Side-chain swaps in a minibinder against a bacterial cytidine deaminase

Target, bacterial cytidine deaminase: MNGLCPCTRKWPRCGFDPWRKVSVPEVLLEKARLASQNAYAPYSEFSVGAAIRWRGGHVSTGANVENASYGLTLCAERVAVVTAASEGHREVEEVALWVESDKAASPCGACLQVLVEFCSDPSAVRLTMASRQGARIETLADLMPQPFRLREPDPERA

Starting minibinder, the first working design: GLKMKILKVDKNIGSLDVFIEKTEDNTLDDVFDEFADLLEEKFGITKDDEDVRLFAYEVDDEQYGPTIFASKDREDIFDEIFN

Structure prediction before any mutation:
Amino acid sequence: MNGLCPCTRKWPRCGFDPWRKVSVPEVLLEKARLASQNAYAPYSEFSVGAAIRWRGGHVSTGANVENASYGLTLCAERVAVVTAASEGHREVEEVALWVESDKAASPCGACLQVLVEFCSDPSAVRLTMASRQGARIETLADLMPQPFRLREPDPERA
Amino acid sequence: GLKMKILKVDKNIGSLDVFIEKTEDNTLDDVFDEFADLLEEKFGITKDDEDVRLFAYEVDDEQYGPTIFASKDREDIFDEIFN
């Protein structure tokens, strides 16, 4: 598991060389980790950051923003999506999620549905999900095999 | 300055993305080494600074080639690099 060290729960100091060249997943995960430091989570104390790479190379980030009315809470992934989508980005290519926790990271179904809206081929979208417990990599297709769609994806739309 | 042409700089709290013009001559090694030299020459920042992270990576883009991402948690020390 390049870029993440399973021998420690203290990211990023376990074997991570801050001056070496890294793959896109390691940079994207670091951007998600930095974004989590801006989370507004006074009610759960559960900070999450997300980073999304879009077709064309653009990267958006987001952190969760809780609300006293829990139905108004925005997850980190959704913040990252809507920020870029409002700027005209339409095709998600890669996602990183960092949860500042000892528990395993996983996006919720609503956030997966938000991602799928901007994804013509979910099997090609890699999600790297990490916390102090460790990391796993899944495709969007594996995480959400039957997404809700009103129409088939249009590859020319991106 | 730098030998490579910087097209865009995105500054955030504690981090910096530097987007460099795509050319046939710019490699990740060249970009990384030049930026690392800049950090040392201008700011005294080296690999021994454990809380500073420096990355070079490729984006798949018609305009941008090698890209630098540098970070230091919530400390905003990168404002001075291009002022």

The structures and outcomes below all come from a structural model, so they are plausible predictions that no experiment has checked.

1. What happens when D17M replaces the binder's strand 2 aspartate, which forms a salt bridge with the target's K31? Result: The swap is predicted to be deleterious and is dropped. The model cannot place the variant on the target with confidence, perhaps because uncharged methionine leaves that lysine without its acidic partner.

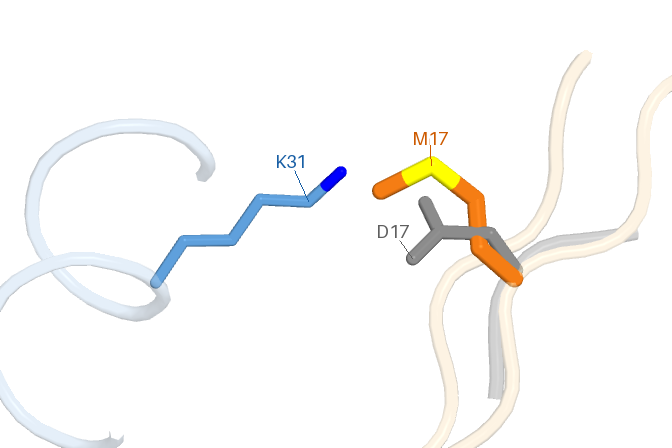
D17M laid onto the earlier design's pose near target K31, with the old side chain gray, the new one orange and the target blue. These views use one predicted model apiece and draw its polar contacts as dashes; the text follows the consensus of the predictions, so the two can differ.

2. The binder's F55, on strand 3, packs against target F16, V22, V27 and E30. How does F55L fare? Result: The prediction is neutral, and the working design keeps F55. Leucine reaches only V22 and V27, which suggests that covering these two valines is the more useful part of the job.

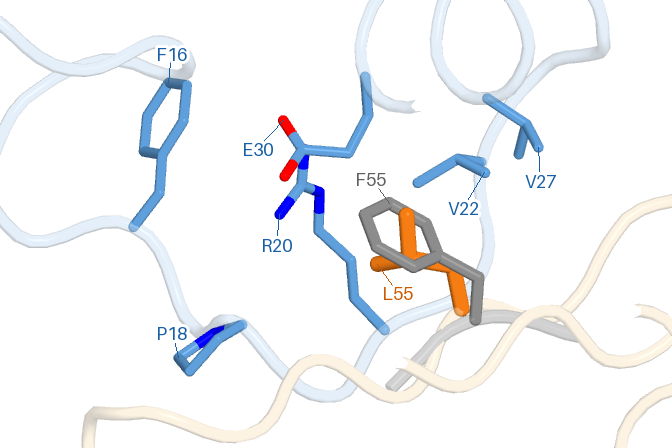
F55L with target F16, P18, R20, V22, V27 and E30.

3. What do D10E and R53L do together? The binder's D10, on strand 1, has no stable contact, while its R53, on strand 3, lies against target F16, P18 and E30, pairing with E30 but sitting near the positive R33. Result: The pair is predicted to be beneficial and enters the working design. E10 packs on target H58 and hydrogen-bonds to it and to the V59 backbone, while L53 rests on P18 and E30. The binder's N12 gains contacts with target K31 and T61, though its D73 loses a salt bridge to R33. Glutamate's longer reach and relief from charge repulsion are both plausible causes, and their shares cannot be separated.

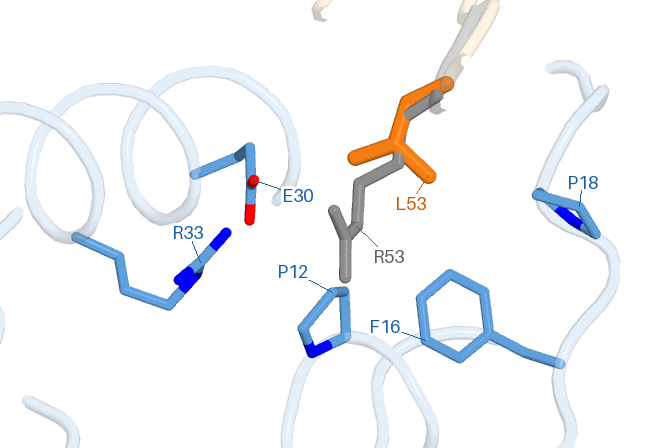
R53L with target P12, F16, P18, E30 and R33.

4. How does D17W, a large aromatic in place of the binder's salt bridge to target K31, perform? Result: It is predicted to be strongly deleterious, leaves the binding pose uncertain and is discarded. Both methionine and tryptophan remove the negative charge, so this position probably needs an acid more than added nonpolar surface.

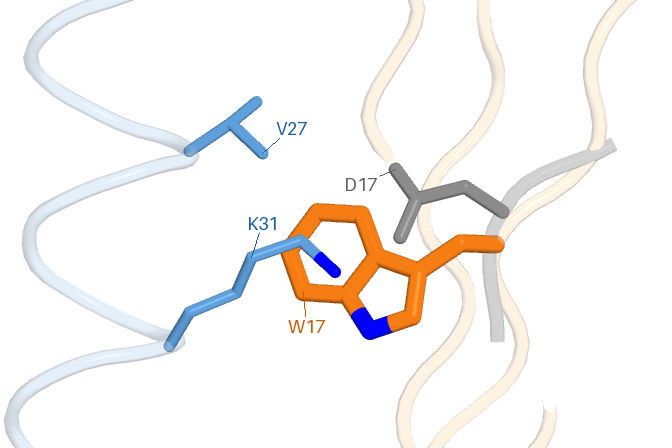
D17W laid onto the earlier design's pose near target V27 and K31.

5. The binder's F32, in helix 1, packs on target W19 and R20, and its loop residue D61 just grazes G56 and G57. What follows from F32E with D61V? Result: A strongly deleterious effect is predicted, with no reliable placement on the target, and neither swap is kept. Trading an aromatic ring for a charge beside W19 is the likelier culprit, although D61V may contribute.

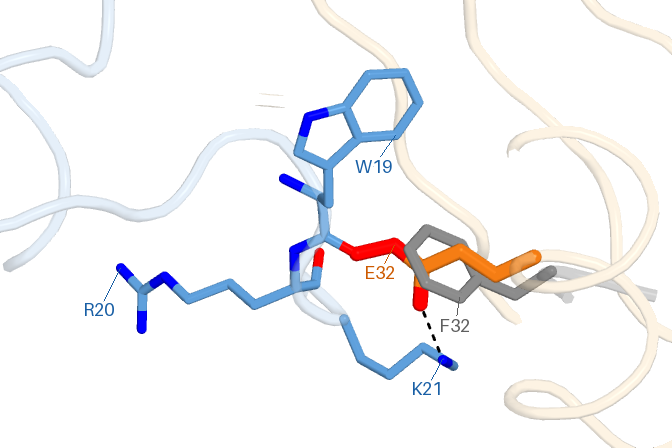
F32E with target W19, R20 and K21.

6. What is the effect of A36R, which lengthens a small helix 1 residue of the binder touching target W19? Result: The swap is predicted to be neutral, so alanine stays. Arginine still packs on W19, and the binder's E40 now does too. The position seems to have room for a long side chain without profiting from it.

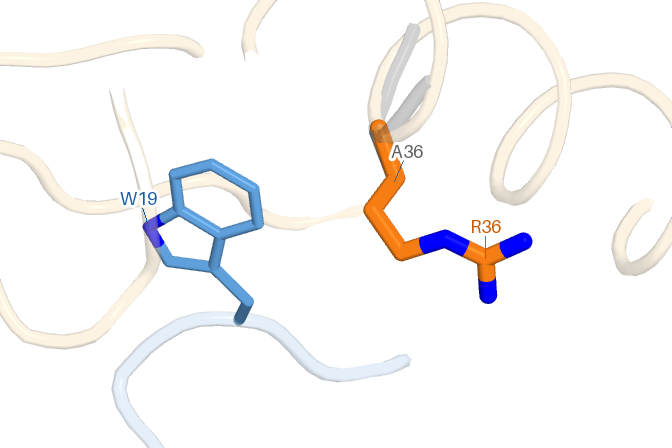
A36R with target W19.

7. How does the binder respond to E10L with L39G? Its E10 contacts target H58 and the V59 backbone, and its L39, in helix 1, lies against W19. Result: This variant is predicted to be strongly deleterious and is set aside, having no dependable pose. Leucine cannot make glutamate's side-chain hydrogen bonds, while glycine removes packing and tends to loosen helices. Either could account for the loss.

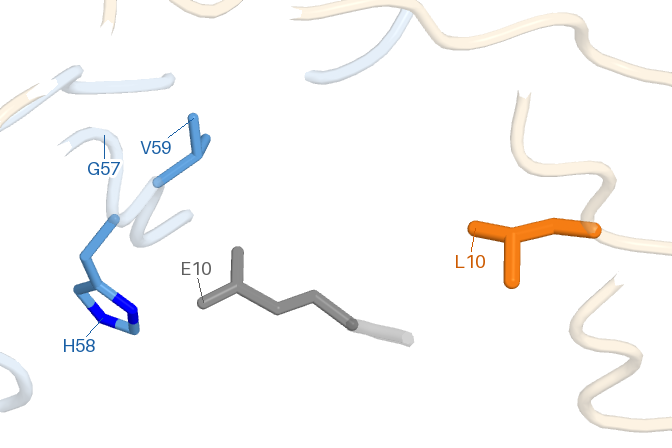
E10L laid onto the earlier design's pose near target G57, H58 and V59.

8. The binder's L28, in helix 1, packs on target K21, and its loop residue K47 touches W19 and forms a salt bridge with the target's D17. What do L28N and K47A bring? Result: Together they are predicted to be neutral, and the working design is unchanged. The binder shifts position, leaving N28 without a lasting contact and A47 against target W11. Its D29 loses a salt bridge to K21, but its K8, F19 and L39 gain contacts with target G56, G57 and W11, respectively. These gains may offset the losses.

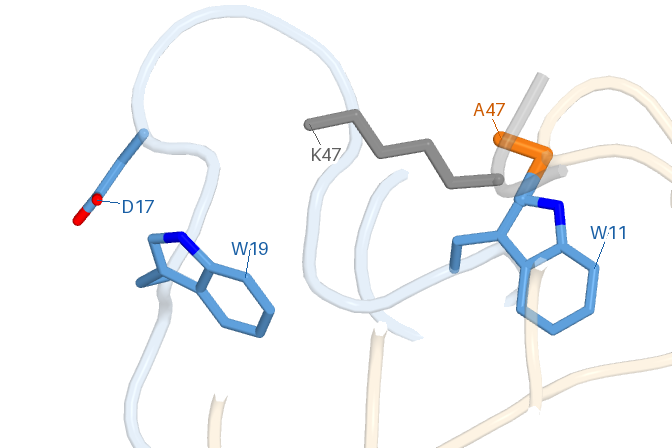
K47A with target W11, D17 and W19.

9. What about E58Y, at a binder strand 3 position that only brushes target V24? Result: The model predicts a strongly deleterious effect and finds no convincing pose, so the swap is dropped. So slight an original contact does not explain a loss this large.

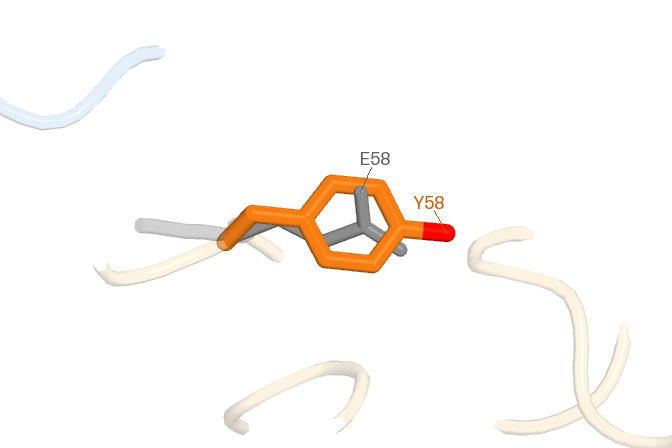
E58Y laid onto the earlier design's pose, with no target residue close enough to draw.

10. What does A36E do where the binder's alanine meets target W19? Result: Glutamate is predicted to be deleterious and is not adopted. It still packs on W19, while the binder's F55 loses touch with target F16. Since the longer arginine is tolerated, the negative charge is a likelier problem than size, perhaps because this binder helix is already rich in acids.

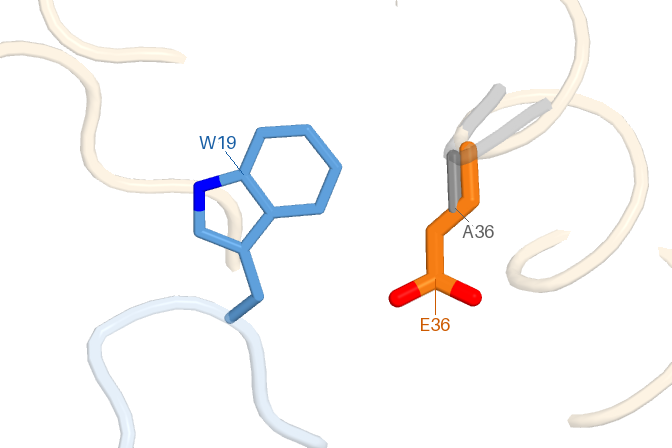
A36E with target W19.

11. The binder's L39 and its loop residue I45 both pack on target W19. How do L39I and I45K fare together? Result: The combination is predicted to be strongly deleterious and is left behind. No trustworthy pose emerges. Isoleucine branches closer to the backbone and lysine adds a charge, so either may disturb the nonpolar pocket around the tryptophan.

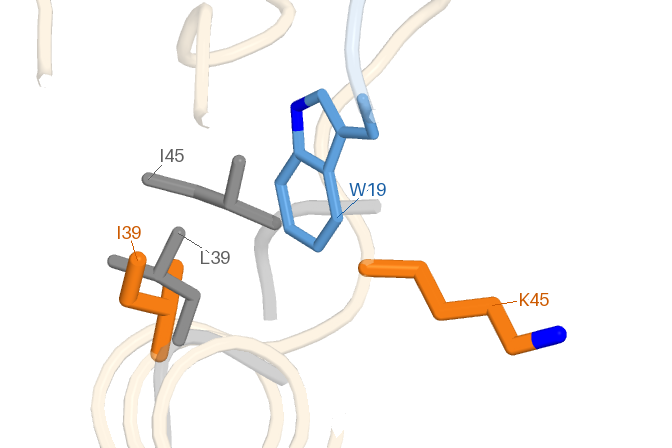
L39I and I45K laid onto the earlier design's pose near target W19.

12. What comes of F19I with L53E? The binder's F19, on strand 2, lightly touches target G57, and its L53 packs on P18 and E30. Result: Strongly deleterious is the prediction, the pose is unresolved, and both swaps are discarded. Unlike arginine or leucine, glutamate at 53 would be expected to repel target E30, but the loss of the F19 ring could matter as well.

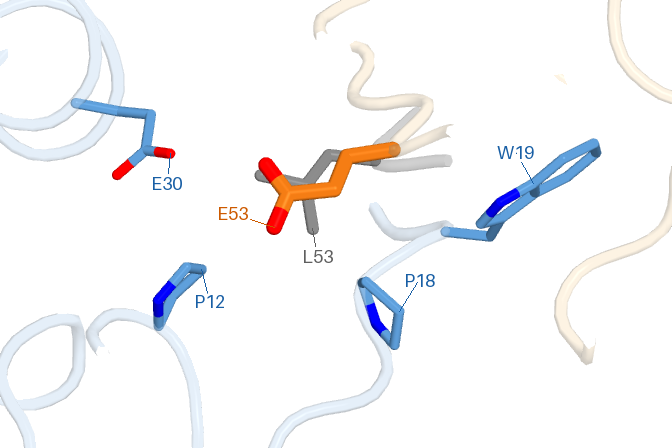
L53E with target P12, P18, W19 and E30.

13. What is the effect of E62N, in a binder loop, where the glutamate makes no consistent contact with the target? Result: The swap is predicted to be strongly beneficial and joins the working design. N62 makes no consistent contact either. Elsewhere, the binder's Q63 hydrogen-bonds to the target's G56 backbone, its F19 settles on G57, and its N12 switches its hydrogen bond from K31 to T61. Its F55 and F69 lose contact with target F16 and V27, respectively. The benefit looks indirect, possibly because asparagine suits the turn or eases charge crowding in an acidic loop.

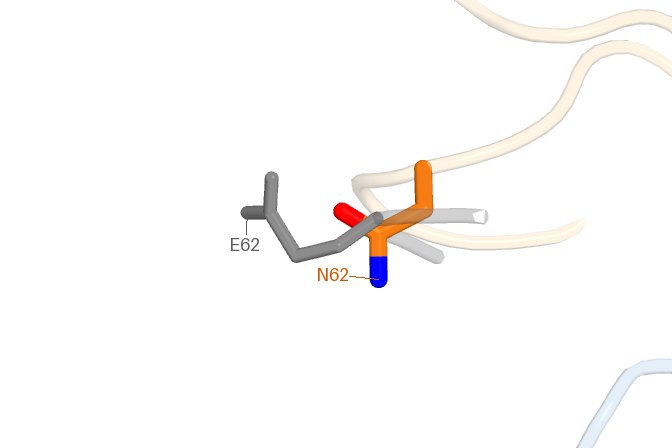
E62N, with no target residue close enough to draw.

14. The binder's F32 packs on target W19 and R20, and its F69, on strand 4, covers W11, E30, K31 and L34. How does the pair F32L and F69M perform? Result: It is predicted to be deleterious, so both phenylalanines remain. L32 keeps the same partners, and M69 keeps all but W11. New contacts, from binder K47 to target P18 and binder F55 to E30, do not compensate. Flat, rigid rings may fit these surfaces better, though neither swap can be singled out.

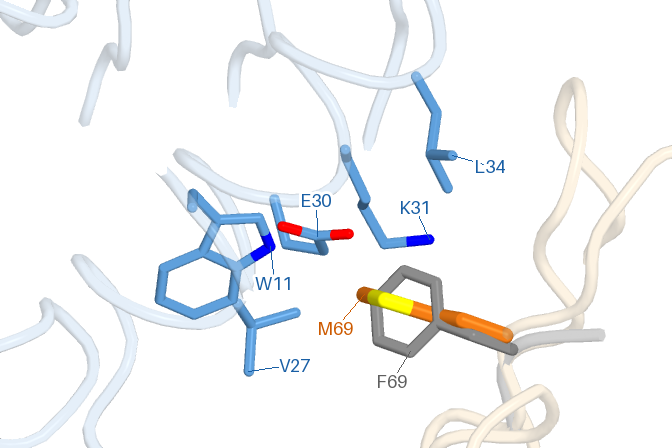
F69M with target W11, V27, E30, K31 and L34.

15. What does T46E do at a binder loop position that only skims target W19? Result: A beneficial effect is predicted, and the working design takes the swap. E46 is just as marginal a contact, but the binder's E40 now packs on W19 and its F55 on target E26, while its F69 leaves W11. A small adjustment of the loop may be responsible, as E46's own contacts do not explain the gain.

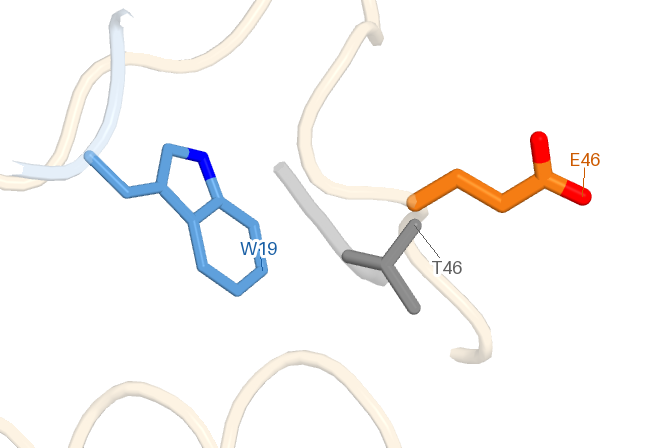
T46E with target W19.

16. The binder's F19 now rests on target G57. What happens with F19A? Result: The swap is predicted to be strongly deleterious and is not kept. The model no longer settles on a pose. Glycine leaves its backbone exposed for a flat ring to cover, which alanine cannot do, and the ring may also support the binder's own fold. This fits the earlier loss with the variant containing F19I.

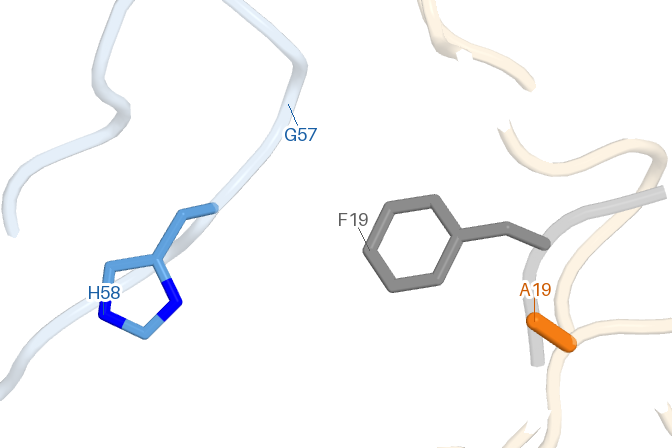
F19A with target G57 and H58.

17. How does Y57V affect the binder's strand 3, where the tyrosine spans target V22, V24 and V27? Result: Valine is predicted to be strongly deleterious, and tyrosine stays. V57 reaches only V24. The binder's F55 and F69 pick up target P18 and V27, respectively, but its N12 loses the hydrogen bond to T61, and its E40 and V52 lose contacts with W19. A large side chain seems necessary to cover the valine patch and hold the pose.

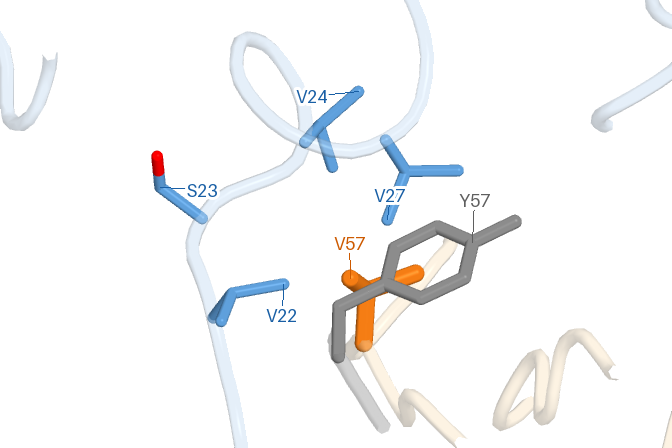
Y57V with target V22, S23, V24 and V27.

The best design combines D10E, R53L, T46E and E62N. It is predicted to be much better than the start, with a confidently modelled interface.

Final minibinder: GLKMKILKVEKNIGSLDVFIEKTEDNTLDDVFDEFADLLEEKFGIEKDDEDVLLFAYEVDDNQYGPTIFASKDREDIFDEIFN

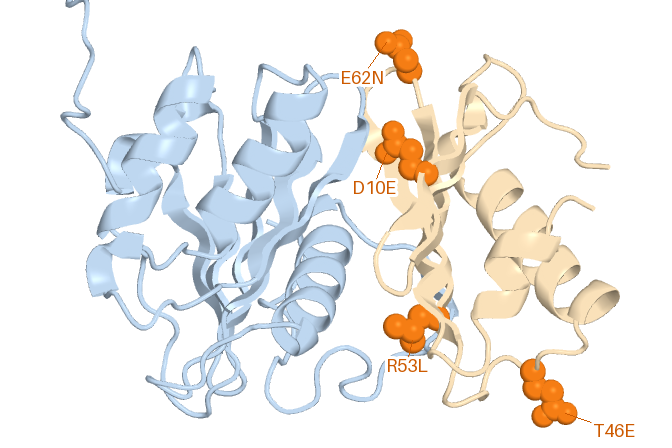
The final complex, with the target pale blue, the binder pale orange and side chains that differ from the start as orange spheres.

What does this target want from a binder? The predictions favor a strand laid along the target's P18 to V22, held by backbone hydrogen bonds from binder V52, L54 and A56, together with a largely nonpolar pocket for target W19. The binder's F32, A36, L39, I45 and L54 line that pocket. The model prefers to keep F32, L39 and I45, although each is altered only in paired swaps.

Large side chains are favored on the neighboring surfaces: binder Y57 over target V22, V24 and V27, F69 against E30, K31 and L34, and F19 on G57. Binder position 55 accepts phenylalanine or leucine. Among polar contacts, the predictions favor an acid at binder position 17 facing target K31, and the best design combines E10 at target H58 with L53 at P18 and E30. Binder loop residues N62 and E46 are favored despite little or no direct contact.

The predictions argue against shrinking the binder's F19 or Y57, putting a hydrophobic residue at 17, or placing tyrosine at 58 or glutamate at 36. Less certainly, they also disfavor charges at binder positions 32 and 45 beside target W19, and an acid at 53 next to target E30.